Minibinder design against a Micromonosporaceae carrier domain-containing protein

Target sequence: MQATFAAVAERISVTSGVAVDRLRPETTLKELALDSFLLVEMAVDLQEEFDAIFTQEDLHRVSTVGDLVELLNTTQAADVRARSAANHG

Starting binder, 92 residues: SRREEERKRARLRFLSDFAGEILEELAREAGGISEEELERLKVAMDMALMRSVEEGSLLGVVRASPGFKSELQRKIAIRVAERLDKIIEKMQ

A model of the two together, with the target as the first chain:
Amino acid sequence: MQATFAAVAERISVTSGVAVDRLRPETTLKELALDSFLLVEMAVDLQEEFDAIFTQEDLHRVSTVGDLVELLNTTQAADVRARSAANHG
Amino acid sequence: SRREEERKRARLRFLSDFAGEILEELAREAGGISEEELERLKVAMDMALMRSVEEGSLLGVVRASPGFKSELQRKIAIRVAERLDKIIEKMQ
Repeated sequence: MQATFAAVAERISVTSGVAVDRLRPETTLKELALDSFLLVEMAVDLQEEFDAIFTQEDLHRVSTVGDLVELLNTTQAADVRARSAANHG
Repeated sequence: SRREEERKRARLRFLSDFAGEILEELAREAGGISEEELERLKVAMDMALMRSVEEGSLLGVVRASPGFKSELQRKIAIRVAERLDKIIEKMQ
């Protein structure tokens, strides 16, 4: 399942309490004022929802909601496995 | 399935790395924990996280664990475990 800004924004809204219509691709994660535990919970929920596998370091490189959508789409388990198989073969 | 196992391992690694980061924050706020103590605390938390999936509770594992040697270390570990237990429960 592909991550879209709309789907990610809905999840962020649930976690942060920020209305979804106030979220933009350029909204920074810092603006959301999430404590570390809420951030981790949101990240795990997104990983499960979109079948994404990314690291703590990957998440630290994310600045905006748009960056997070891109991270989810580039780290989906099916896509990563397909790239690995092609590269090894 | 093999994919589900890979996802659980990845999420557990993700949680362990973030738990380590949060432990650093709490240790810094509290003061009195050396870098060596912090590294041991991170290792103990990593081990507790691995056991918690089988046990169903990180907090229960942390409270029973001999790996948190000092009162301060245990207090910090319990604080982290209390917040992460909900995530561990979801992984069941």

The site on this carrier domain-containing protein is mostly helical. It has a hydrophobic strip formed by Phe37, Val40, Ala43, Val44 and Leu59, bordered by acidic Glu41, Asp45 and Glu48 and polar Ser36, Gln47, Gln56 and His60. A loop from Asp51 to Thr55 and the helical Arg81 complete it. The starting binder covers the site with its helices 1 and 4. Every structure and binding effect described here is predicted by computation, and none is measured. Each variant is built on and compared with the incumbent, the best design up to that point, and all edits are to the binder.

1. Glu25→Gln + Arg83→Tyr is predicted to diminish binding. In helix 1, Gln25 preserves the hydrogen bond to the target's Ser36. In helix 4, Tyr83 rests against the target's Phe37 as the arginine does, but cannot form its salt bridge with Asp35. The backbone hydrogen bond between binder Asp17 and target Gln56 also disappears. The cost cannot be assigned to either edit alone.

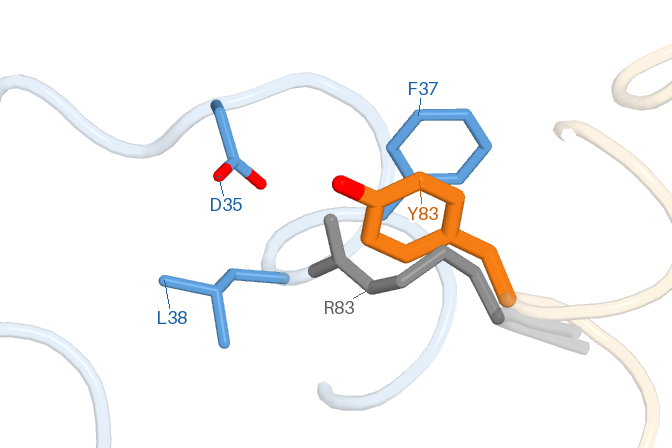
Arg83→Tyr near the target's Asp35, Phe37 and Leu38, with the old side chain in gray, the new one in orange and target residues in blue. In every panel, a dashed line is a polar contact in that particular model; the discussion ignores those that don't recur across predictions.

2. With Arg11→Phe, predicted binding is greatly reduced. Arg11, in helix 1, lies against the target's Gln47 and Glu48 and donates a hydrogen bond to the Gln47 backbone. The variant has no reliable docked model, so its contacts are unknown. A phenyl ring offers neither hydrogen-bond donors nor positive charge, which probably makes it a poor match for this polar, acidic edge.

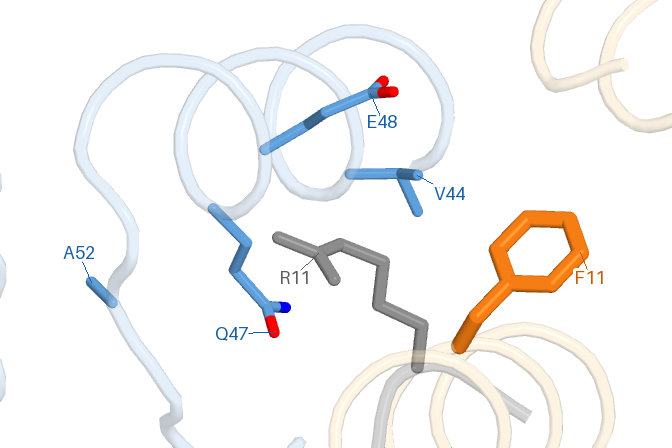
Arg11→Phe beside the target's Val44, Gln47, Glu48 and Ala52.

3. Arg3→Tyr + Arg11→Ala + Phe18→Tyr, all in helix 1, is strongly disfavored by the calculation, which cannot place the binder with any certainty. Tyr3 removes a positive charge close to the target's Arg81, but Ala11 gives up the side chain that reaches Gln47. Tyr18 adds a hydroxyl to a ring that sits against the target's Val40, Gln56 and Leu59. Either of the last two changes could plausibly do harm.

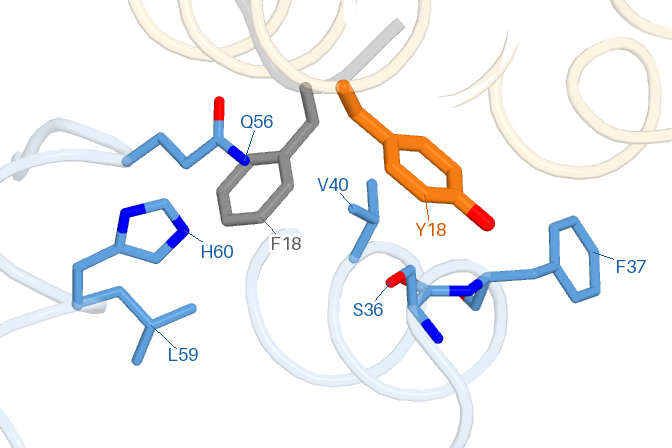
Phe18→Tyr among the target's Val40, Gln56, Leu59 and His60.

4. Arg83→Glu is predicted to boost binding, and this variant becomes the incumbent. Glu83 still touches the target's Phe37, although the salt bridge with Asp35 is gone, so that bridge appears dispensable. Elsewhere, binder Arg11 gains a hydrogen bond to the backbone of target Ala52, and binder Met91 meets Val44. Binder Phe14 loses contact with Gln47 and Leu59, and Leu15 with Val44. The local contacts do not explain the gain, which may come from a small shift in how the binder sits.

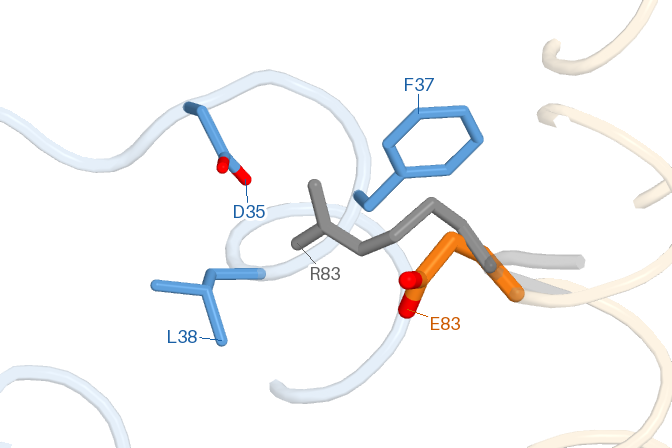
Arg83→Glu beside the target's Asp35, Phe37 and Leu38.

5. Arg3→Asp + Glu83→Asp is predicted to bind much worse. Arg3 has no stable partner in the incumbent, whereas Asp3 forms a salt bridge with the target's Arg81, and Asp83 remains on Phe37. However, binder Asp17 loses its hold on the target's Gln56, and binder Phe18 moves off Leu59 as Phe14 moves onto it. Aspartate supports helices poorly, and both edits put it in one, which may outweigh the new charge pair.

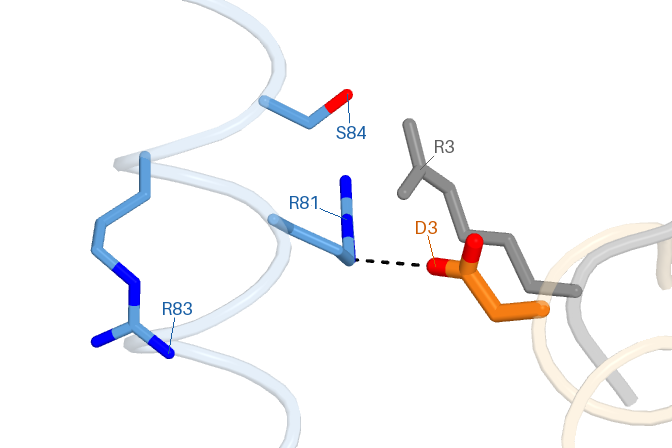
Arg3→Asp near the target's Arg81, Arg83 and Ser84.

6. Predicted binding is reduced by Arg11→Ile. In the incumbent, Arg11 hydrogen-bonds to the target's Gln47 side chain and to the backbone at Gln47 and Ala52, and it forms a salt bridge with Glu48. Ile11 merely leans on Val44 and Glu48. A new salt bridge from binder Arg3 to target Asp51 does not make up the difference. As with phenylalanine, nonpolar bulk seems unable to replace the arginine's polar bonds.

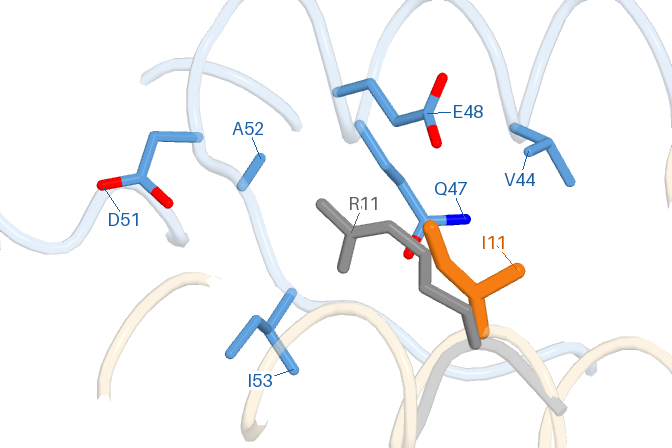
Arg11→Ile with the target's Val44, Gln47, Glu48 and Ala52.

7. Glu83→Tyr + Ile87→Trp is predicted to diminish binding sharply, and no dependable model of the complex emerges. Both positions are in helix 4, where Glu83 touches the target's Phe37 and Ile87 fits against Val40, Glu41 and Val44. Large rings one helical turn apart may crowd this face of the target, though the effect of each is not separated.

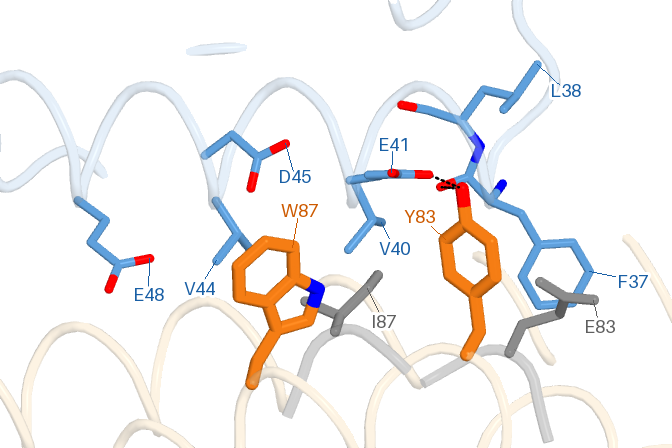
Ile87→Trp and Glu83→Tyr facing the target's Phe37, Val40, Glu41 and Val44.

8. The calculation strongly disfavors Arg11→Trp + Glu21→Asn + Val80→Met. Trp11 lies on the target's Val44 and Glu48 without the arginine's hydrogen bonds or salt bridge. In helix 1, Glu21 hydrogen-bonds to the target's Gln56 and His60, while the shorter Asn21 only grazes Gln56. Met80, in helix 4, keeps the valine's contact with Phe37. The lost polar bonds at positions 11 and 21 are the likeliest cause.

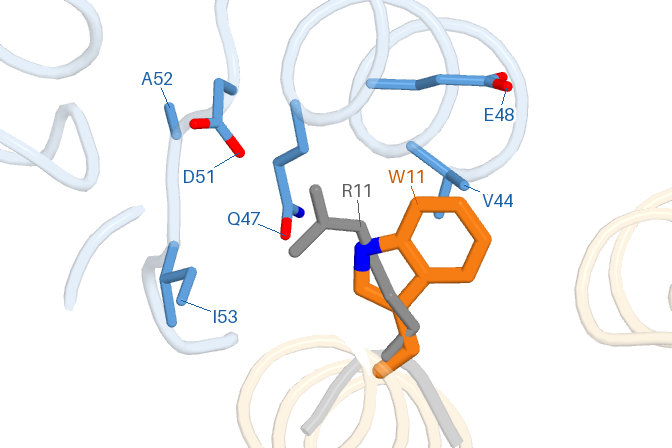
Arg11→Trp next to the target's Val44, Gln47, Glu48 and Ala52.

9. Arg74→Lys leaves predicted binding essentially unchanged, and the incumbent stays. Neither side chain at this helix 4 position makes lasting contact with the target. The edit also conserves the positive charge, so little effect would be expected.

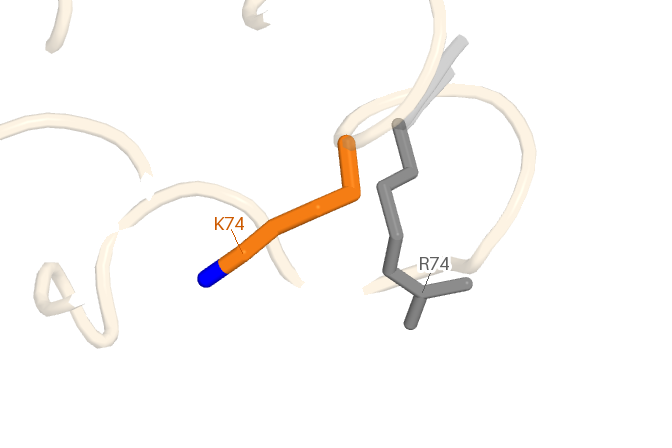
Arg74→Lys, with no target residue close enough to be drawn.

10. For Lys8→Ile + Ser34→Thr, predicted binding is improved, and both edits join Glu83 in the new incumbent. Position 8 is in helix 1 and position 34 is in a loop, and neither engages the target steadily before or after. The contacts therefore offer no explanation. An effect on the binder's own fold is possible, from either edit or both.

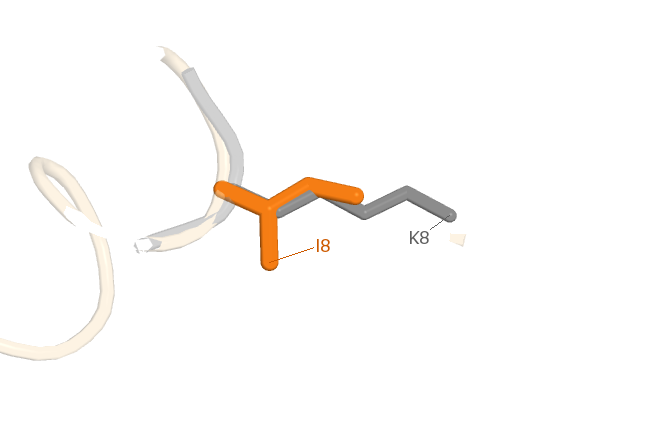
Lys8→Ile, with no target residue within drawing range.

11. Arg3→Glu + Phe18→Tyr + Glu83→Pro is predicted to bind far worse, and its placement on the target is uncertain. Glu3 could in principle complement the target's Arg81. However, Tyr18 brings a hydroxyl toward the largely nonpolar patch at Val40 and Leu59. Proline, which lacks a backbone amide hydrogen, may also distort helix 4 where it meets the target's Phe37.

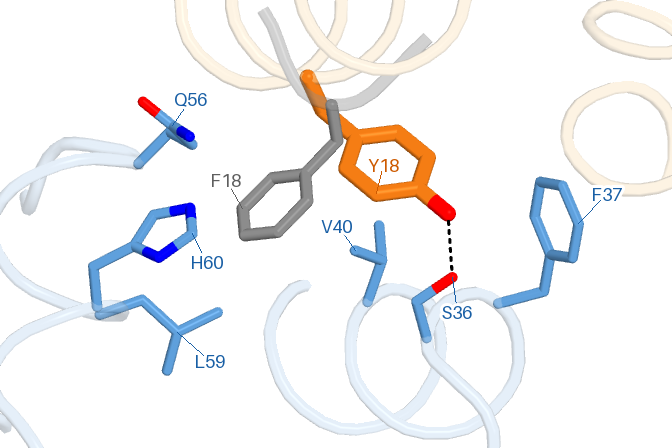
Phe18→Tyr with the target's Phe37, Val40, Gln56 and Leu59.

12. Arg11→Lys + Phe18→Tyr + Glu83→Tyr greatly reduces predicted binding, again without a trustworthy docked structure. Lysine keeps the charge that suits the target's Glu48, but its amine is less able than a guanidinium group to span the backbone at Gln47 and Ala52. The tyrosines alter the side chains facing the target's Val40 and Phe37. Tyr18 has so far appeared only in heavily disfavored variants, but always alongside other suspect edits.

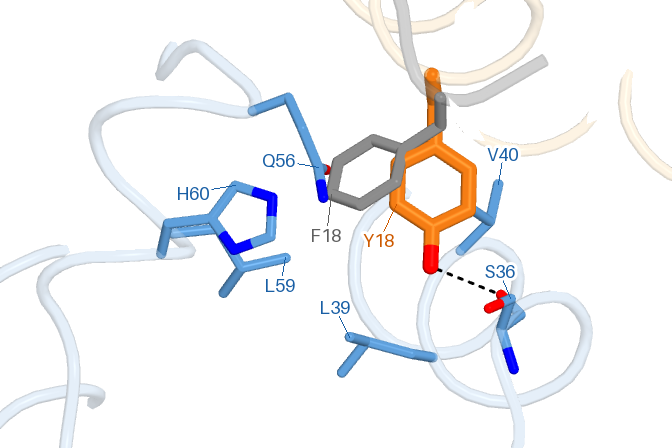
Phe18→Tyr near the target's Leu39, Val40, Gln56 and Leu59.

13. Glu36→Asp + Arg51→Lys makes no appreciable difference to predicted binding and is not kept. Both edits conserve charge and lie in binder helix 2, without stable target contacts. Binder Arg79 comes to rest on the target's Phe37, with no evident benefit.

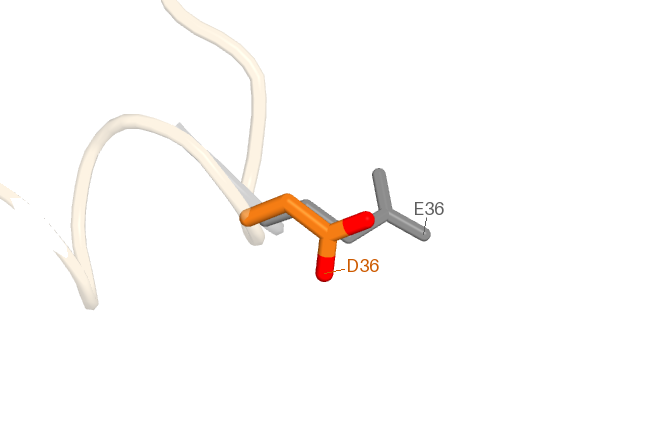
Glu36→Asp, with no target residue near enough to show.

14. Glu36→Asp alone is also neutral in the calculation, so the incumbent stands. The acidic side chain is shorter, and it still has no steady partner on the target. Together with the preceding variant, this suggests that Arg51→Lys has little effect either.

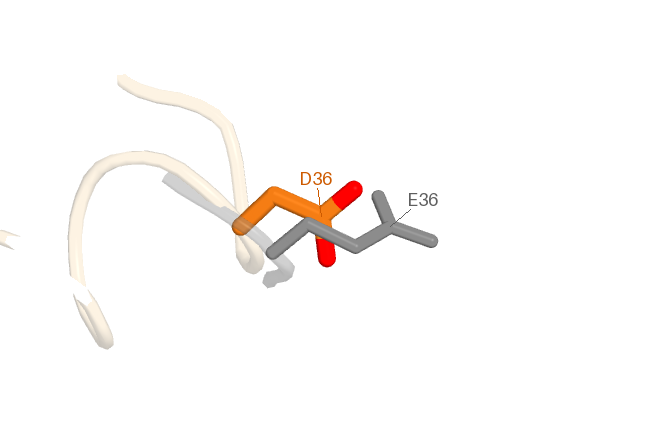
Glu36→Asp, with no target residue close enough to appear.

15. Ser65→Asp + Arg74→Lys + Glu89→Lys is favored by the calculation, and all three edits pass into the new incumbent. Position 65 is in a loop and the others are in helix 4, none in sustained contact with the target. Binder Arg79 gains contact with the target's Phe37, but it also does so in neutral variant 13, so that is a weak explanation. Since Arg74→Lys is neutral alone, the other edits are likelier contributors, perhaps through the binder's fold or charge distribution.

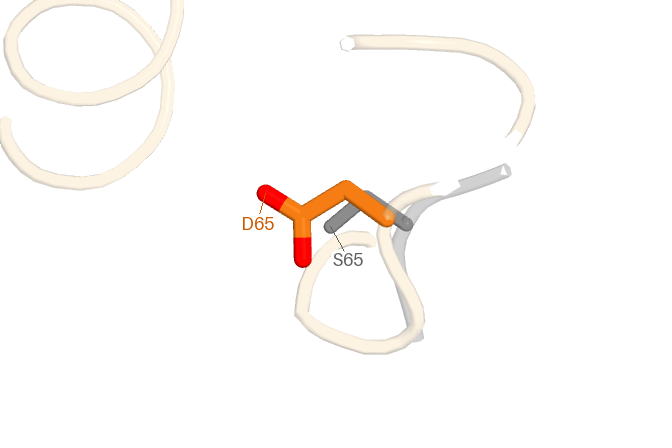
Ser65→Asp, with no target residue in range to be drawn.

16. Ile22→Val is predicted to diminish binding. Ile22, in helix 1, touches the target's Ser36 and Phe37, whereas valine, one carbon smaller, reaches only Phe37. Binder Phe18 shifts toward those residues and away from Leu59, and binder Asp17 and Glu21 lose their hydrogen bonds to the target's Gln56. The smaller side chain seems to let helix 1 settle differently, at the expense of polar bonds further along it.

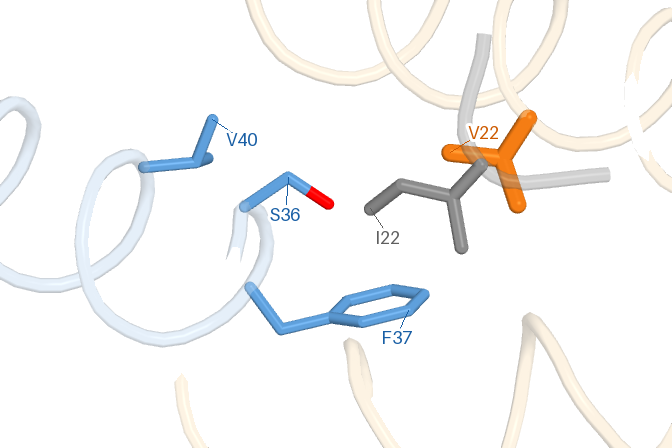
Ile22→Val against the target's Ser36, Phe37 and Val40.

17. With Phe14→Leu, the binder is predicted to bind much worse. Phe14 sits in the middle of helix 1's binding face, against the target's Ala43, Val44, Phe54, Thr55 and Gln56. Leucine retains most of these neighbors but no longer reaches Phe54. Binder Arg11 also loses its hydrogen bond to the Gln47 backbone and its salt bridge with Glu48, while binder Arg7 switches from Glu48 to Asp51. The ring probably both fills this pocket and keeps the nearby arginines in position.

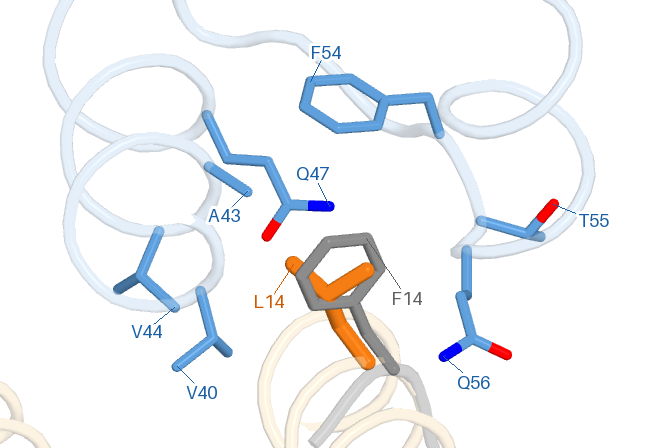
Phe14→Leu among the target's Ala43, Val44, Phe54, Thr55 and Gln56.

18. Arg3→Lys + Arg7→Val + Asp17→Asn lowers predicted binding by a wide margin. Lys3 still touches the target's Arg81 but lacks the salt bridge that Arg3 makes with Asp51 in the incumbent. Val7 gives up the salt bridge with Glu48 and only brushes Ile53. Asn17 stays against Gln56 without the backbone hydrogen bond. Each edit removes a polar interaction from helix 1, and their individual costs are unresolved.

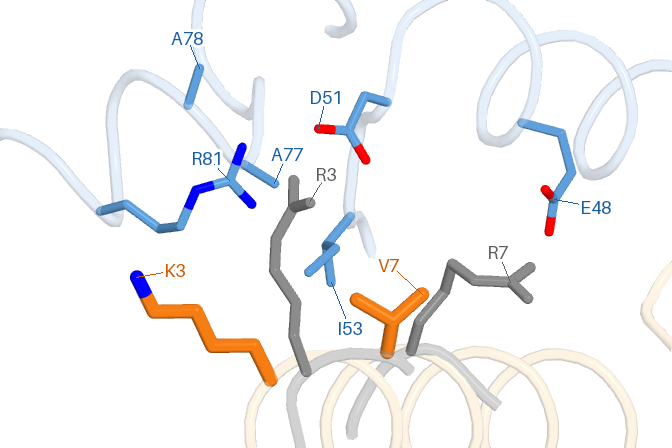
Arg3→Lys and Arg7→Val near the target's Glu48, Asp51, Ile53 and Arg81.

The best design overall is variant 15, which carries Lys8→Ile + Ser34→Thr + Ser65→Asp + Arg74→Lys + Arg83→Glu + Glu89→Lys. It is predicted to bind far better than the starting binder, with a confidently modelled interface. Of the edited positions, only 83 is in steady contact with the target.

Final binder: SRREEERIRARLRFLSDFAGEILEELAREAGGITEEELERLKVAMDMALMRSVEEGSLLGVVRADPGFKSELQKKIAIRVAEELDKIIKKMQ

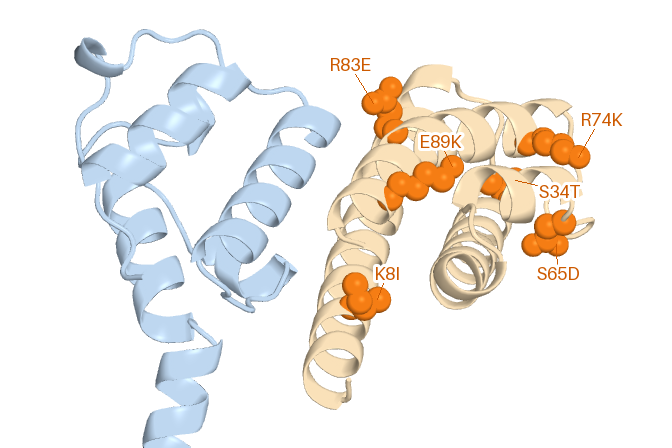
The whole final complex, with the target in pale blue, the binder in pale orange and side chains that differ from the start as orange spheres.

Against this target, the predictions favor a hydrophobic center on helix 1 with long polar side chains at either end. The clearest preferences, each supported by single edits, are for phenylalanine at binder position 14 to reach the target's Phe54, isoleucine at 22 to cover Ser36 and Phe37, and arginine at 11 to engage Gln47, Glu48 and the Ala52 backbone. Combined edits give weaker support for keeping binder Phe18 on Val40 and Leu59, Arg3 and Arg7 at the acidic Asp51 and Glu48, and Asp17 and Glu21 at Gln56, with Glu21 also reaching His60.

On helix 4, the calculation prefers glutamate to arginine at position 83, beside the target's Phe37. The best model also has binder Ile87 on Val40 and Val44, and Lys90, which is never varied, paired with Glu41 and Asp45. The predictions argue against nonpolar replacements for Arg11 and smaller side chains at 14 or 22. Less decisively, they argue against tyrosine at 18, large rings at 83 and 87, and proline at 83. Positions away from the interface can improve predicted binding, while a new salt bridge does not guarantee a gain.